Mutating an antibody Fv against a ribbon-helix-helix protein

The surface covered by this antibody Fv was mostly helical: two stretches far apart in the target's sequence, together with their adjoining loops and the N-terminus. The target was a ribbon-helix-helix domain-containing protein from Pseudomonadota. All structures and binding outcomes here were predicted by a model, and none was measured in an assay.

Target sequence: MKSPVVKRSIVIAGHKTSVSLEDQFWDALKEIAANRRSTLSEIVASIDSGRNQGNLSSAIRLYVLAHYRNPPNSRDTMEHVERHAPARSTVA

Starting Fv: VH: QVQLQQSGPRLVRPSQTLSLTCAISGDSVTNSDIFWSWIRQSPSRGLEWLGRTLYYQKWYNDYAVSVKSRITVNPDTSRNQFTLQLNSVTPEDTALYYCARVNLYDSAVEIWGQGTLVTVSS VL: QSALTQPASVSGSPGQSITISCTGTSSEIGGSNYISWYQQHPDKAPKVLLYEVSKRPSGVSSRFSGSKSGNTASLTISGLQAEDQADYHCSSGGFFRPIVFGGGTKLTVL

Numbering runs sequentially along each chain, without an antibody scheme. The starting Fv, which the model could not place reliably on the target, was the first lead.

Step 1 combined heavy Y56V and Q57T in CDR-H2. The variant's affinity was estimated to be lower than that of the start. Both mutations brought in shorter, beta-branched side chains, but neither design had a dependable pose from which to explain the loss.

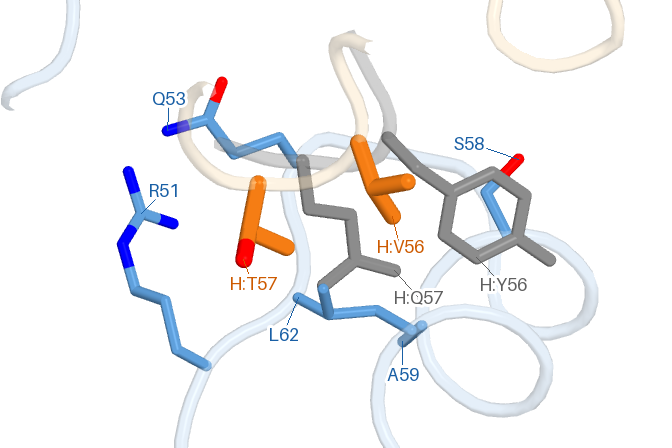
Heavy Y56V and Q57T near target Ser58 and Leu62, with the old binder laid onto the new pose, old side chains gray, new ones orange and target residues blue. Each close-up shows one of several predicted models, with close polar atoms joined by dashes; the text follows the consensus of the predictions, so the two can differ.

Step 2 paired heavy D33F in CDR-H1 with heavy L104F in CDR-H3. With these, the binder was predicted to hold the target less firmly. The two added aromatic rings left its placement uncertain, and neither could be blamed individually.

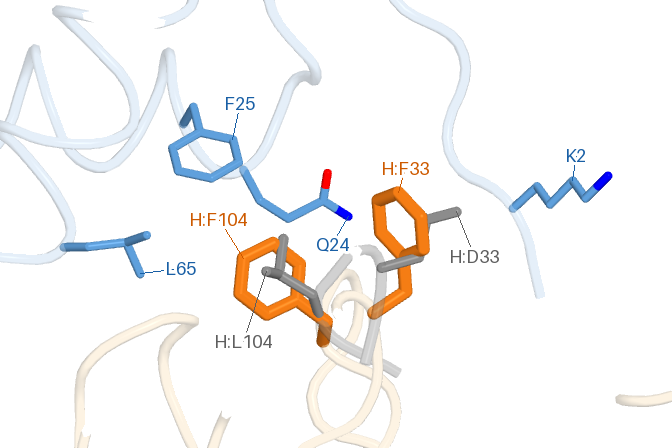
Heavy D33F and L104F with target Lys2, Gln24, Phe25 and Leu65.

Step 3 tried heavy Y56E alone, and the bottom line was poorer predicted binding. A carboxylate replaced an aromatic ring, again with no trustworthy contacts to interpret. The start remained the current lead.

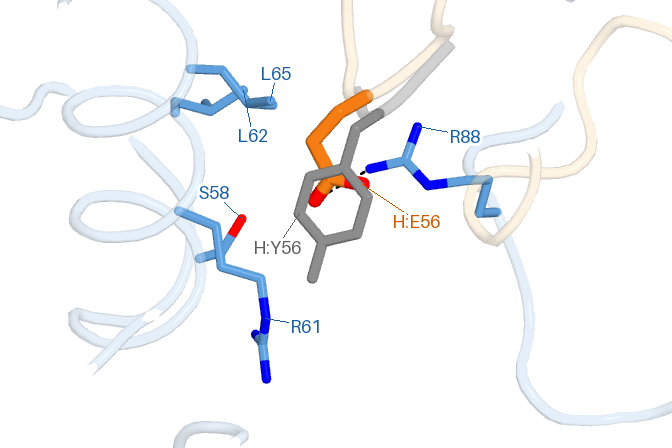
Heavy Y56E near target Ser58, Arg61, Leu62 and Leu65, with the old binder laid onto the new pose.

Step 4 introduced heavy Q57I and Y60F in CDR-H2. Together they greatly boosted predicted binding, and the variant became the current lead. The Fv now had a credible pose, with heavy Ile57 against target Leu62 and heavy Phe60 across target Leu62, Leu65, Ala66 and Arg69. Removing an amide and a hydroxyl plausibly suited this largely nonpolar helix face, although the credit could not be divided between the mutations.

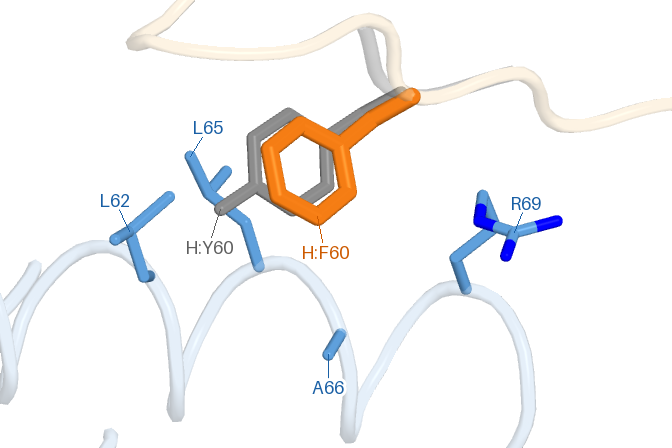
Heavy Y60F with target Leu62, Leu65, Ala66 and Arg69, the old binder overlaid on the new pose.

Step 5 was heavy N61D, whose affinity was estimated to be close to that of the current lead. Heavy Asn61 had only grazed target Arg69. In a shifted pose, the aspartate formed a salt bridge with target Arg88, which also met heavy Trp59 and Pro75. These additions brought no clear benefit, and the mutation was not kept.

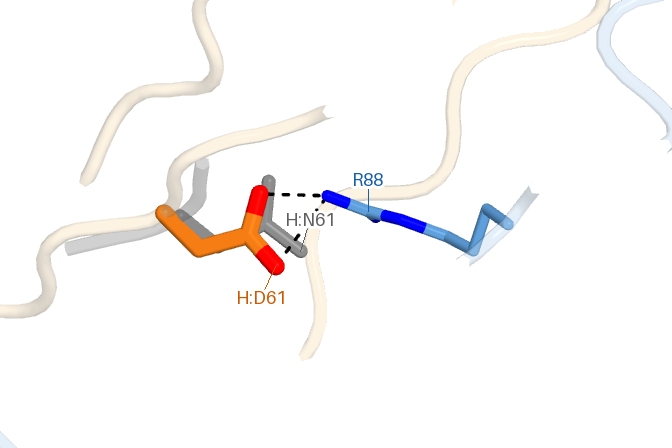
Heavy N61D and target Arg88, with the old binder laid onto the new pose.

In step 6, with heavy L54Q, the binder was predicted to hold the target far less firmly. Heavy Leu54 in CDR-H2 had rested against target Leu65, and with glutamine there the model lost confidence in the pose. A polar amide was probably a poor substitute in that leucine-to-leucine contact, and the leucine stayed.

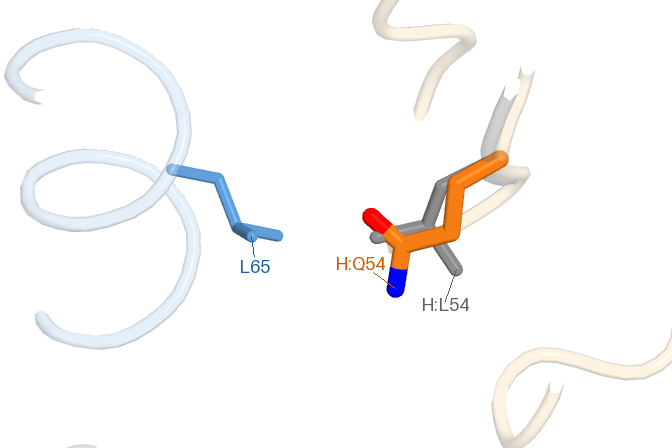
Heavy L54Q beside target Leu65, with the variant laid onto the earlier pose.

For step 7, heavy F60L, the bottom line was poorer modelled binding. Leucine still reached target Leu62 and Leu65 but gave up Ala66 and Arg69. The pose moved, and heavy Tyr56 lost its hydrogen bond to target Ser58. The position seemed to need the ring's reach as well as its hydrophobicity, and phenylalanine was retained.

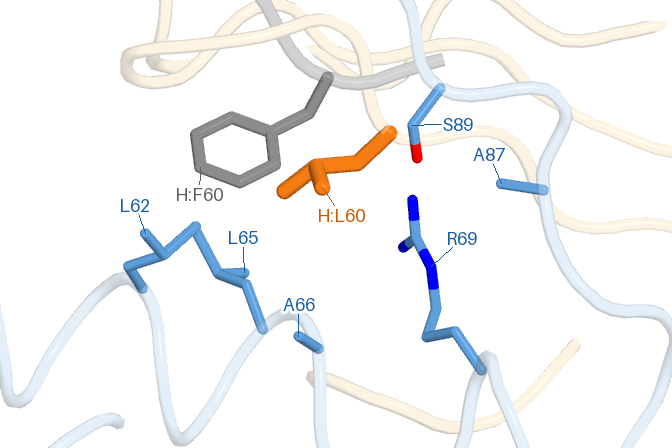
Heavy F60L with target Leu62, Leu65, Ala66 and Arg69.

In step 8, heavy I57E reduced predicted binding and was dropped. Glutamate touched target Leu62 as isoleucine had, but a charge beside that nonpolar residue likely carried a desolvation cost. The pose shifted, breaking the bond from heavy Tyr56 to target Ser58. New hydrogen bonds from heavy Asn103 to the target's Met1 backbone and from light Tyr34 to target Asp27 apparently did not compensate.

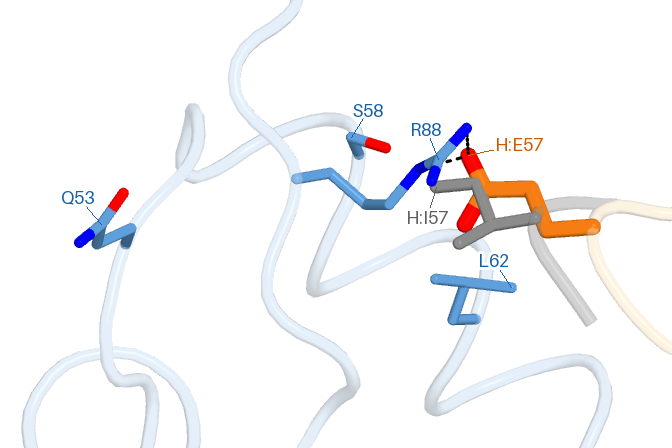
Heavy I57E with target Gln53, Ser58, Leu62 and Arg88.

Step 9 was light F95I in CDR-L3. Its affinity was estimated to be higher than that of the current lead, which it replaced. Phenylalanine had contacted target Gln24, Phe25, Ala28 and Val64; isoleucine exchanged Ala28 for Leu65. As the Fv resettled, heavy Phe35 met target Leu65, and heavy Trp49 and Arg52 met target Tyr68. The smaller side chain may have let the heavy chain seat better. The gain came even though heavy Tyr56 lost its bond to target Ser58 and heavy Tyr105 its packing against target Gln24.

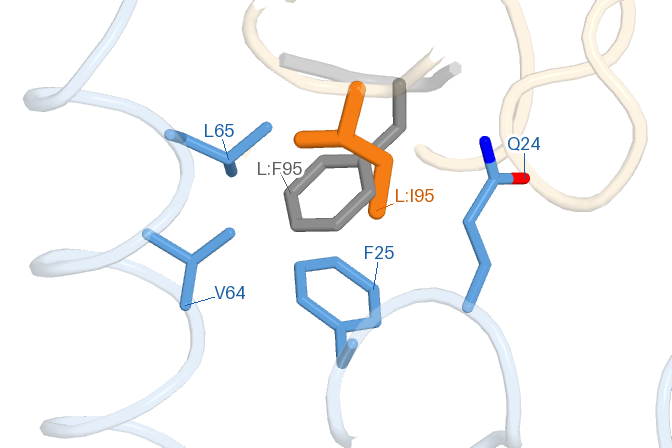
Light F95I with target Gln24, Phe25, Val64 and Leu65, the old binder overlaid on the new pose.

In step 10, with light L96 replacing phenylalanine (F96L), the binder was predicted to hold the target more firmly, and this became the current lead. Leucine kept the packing against target Ala28, Glu31, Ile32 and His67 and the main-chain hydrogen bond with Arg69, while shedding the packing against Tyr68 and Arg69. Light Arg97 no longer sat close to the like-charged target Arg69, and heavy Tyr56 regained its bond to target Ser58. Relief of that repulsion may have mattered more than the lost surface.

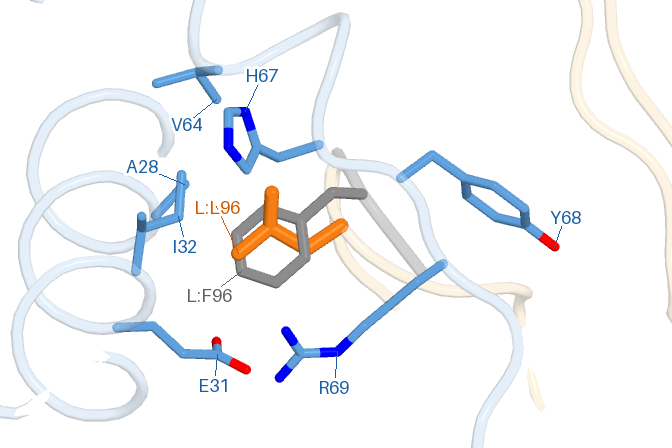
Light F96L with target Ala28, Glu31, Ile32, His67, Tyr68 and Arg69.

Step 11 tried heavy D106S in CDR-H3, and the upshot was essentially unaffected predicted binding. Aspartate had lain against target Met1, whereas serine only brushed Met1 and Gln24. Heavy Glu110 picked up a hydrogen bond to the target's Met1 backbone, perhaps offsetting the loss. The current lead stood.

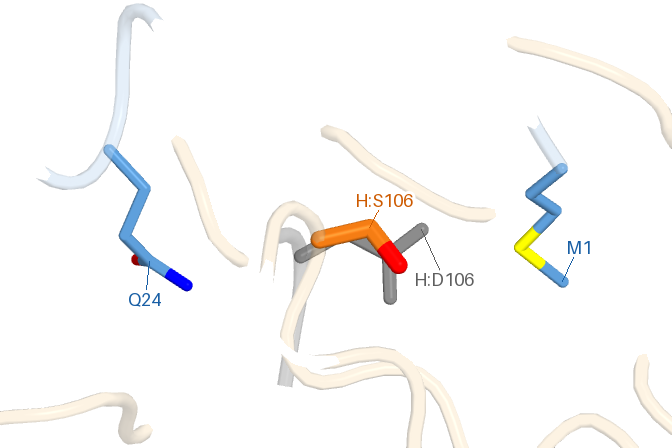
Heavy D106S with target Met1 and Gln24.

Step 12 combined heavy Y56L and D106E, which sharply reduced predicted binding and were discarded. Heavy Tyr56 had hydrogen-bonded to target Ser58 and covered Arg61, Leu62 and Leu65, while heavy Asp106 had touched target Met1. The variant could not be placed reliably. Since position 106 had tolerated serine, losing the tyrosine was the likelier cause, but neither mutation was tested alone.

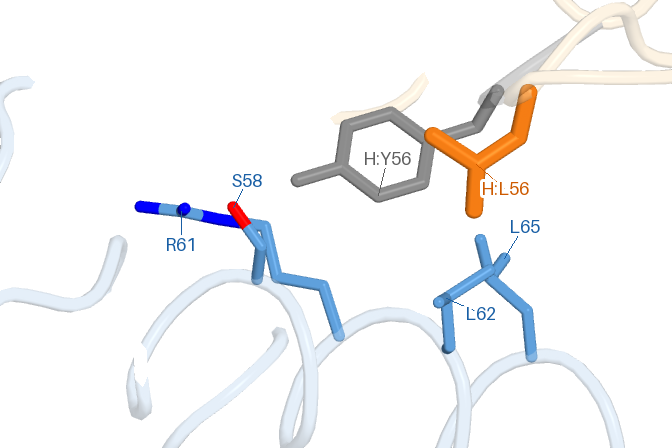
Heavy Y56L with target Ser58, Arg61, Leu62 and Leu65, the variant overlaid on the earlier pose.

Step 13 was heavy Y105W, with an estimated affinity near that of the current lead. Tryptophan preserved tyrosine's contacts with target Ser3, Glu22 and Phe25 and its backbone hydrogen bond to Gln24, and added packing against Met1, Lys2 and Gln24. However, heavy Phe35 left target Leu65, and heavy Tyr56 and Tyr63 lost their hydrogen bonds to target Ser58 and Tyr68, respectively. The changes seemed to cancel, and tyrosine stayed.

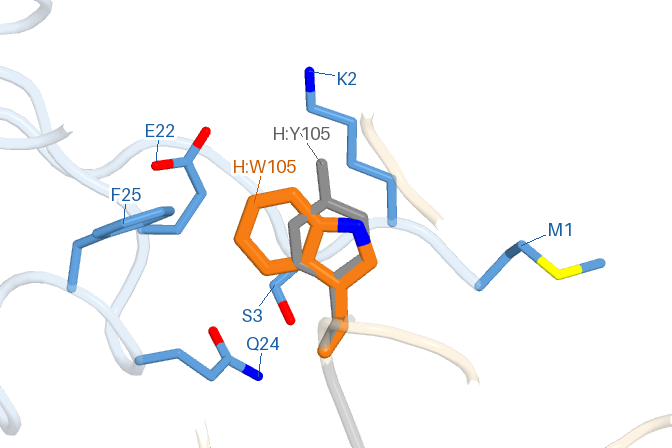
Heavy Y105W with target Met1, Lys2, Ser3, Glu22, Gln24 and Phe25, the old binder overlaid on the new pose.

In step 14, with light L96M, the binder was expected to hold the target about as firmly. Methionine kept leucine's contacts and also reached target Val64, but light Ile95 lost that same residue, and heavy Asp106 left target Met1. This looked like a redistribution of packing, and it was not carried forward.

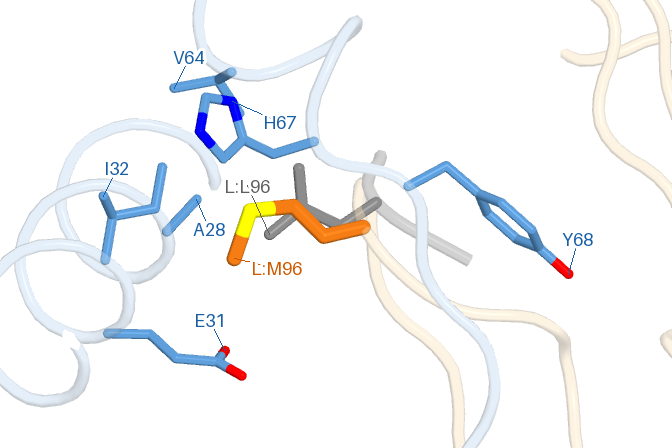
Light L96M with target Ala28, Glu31, Ile32, Val64 and His67.

Step 15 paired heavy Y105K with light R97N, and the bottom line was poorer computed binding. Heavy Lys105 gained a salt bridge to target Glu22 but lacked tyrosine's contact with Phe25. Light Arg97 had formed a salt bridge with target Glu31, whereas asparagine only skimmed Glu31, Tyr68 and Arg69. Heavy Asp33 also ended up near the like-charged target Glu22, and heavy Asp106 left target Met1. Either mutation could have caused the decline, and neither was kept.

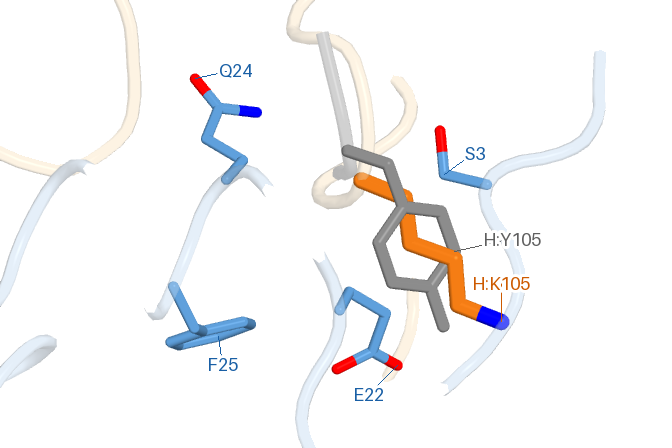
Heavy Y105K with target Ser3, Glu22, Gln24 and Phe25.

The best design overall came from step 10 and carried heavy Q57I and Y60F with light F95I and F96L. Its predicted binding was far better than the start's, and its interface was modelled with moderate confidence.

Final Fv: VH: QVQLQQSGPRLVRPSQTLSLTCAISGDSVTNSDIFWSWIRQSPSRGLEWLGRTLYYIKWFNDYAVSVKSRITVNPDTSRNQFTLQLNSVTPEDTALYYCARVNLYDSAVEIWGQGTLVTVSS VL: QSALTQPASVSGSPGQSITISCTGTSSEIGGSNYISWYQQHPDKAPKVLLYEVSKRPSGVSSRFSGSKSGNTASLTISGLQAEDQADYHCSSGGILRPIVFGGGTKLTVL

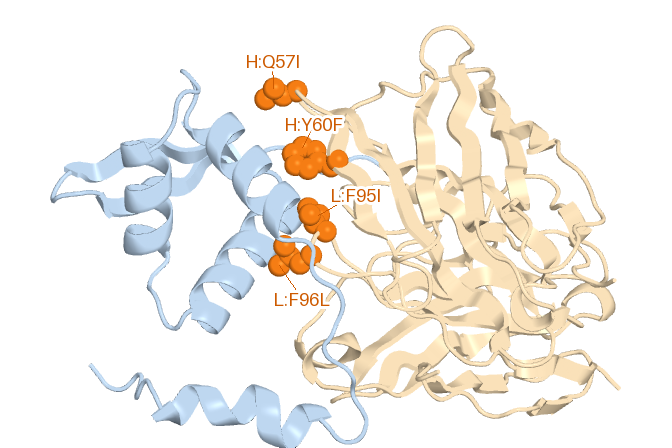
The whole final complex, with the target pale blue, the binder pale orange and side chains that differ from the start as orange spheres.

Above all, the predictions favored nonpolar cover from CDR-H2 over target Leu62 and Leu65: leucine at heavy 54, isoleucine at 57, and aromatic rings at 56 (tyrosine) and 60 (phenylalanine). Where CDR-L3 spanned the two helical stretches, they preferred aliphatic side chains to phenylalanine, with isoleucine at light 95 and leucine or methionine at 96. Less directly, they supported an aromatic at heavy 105 against target Phe25 and arginine at light 97 opposite target Glu31, while heavy 106 tolerated serine. The things to avoid were an amide or a charge against the target's leucines, smaller replacements for the rings at heavy 56 and 60, and probably like charges in close approach. Extra contacts alone did not reliably improve predicted binding.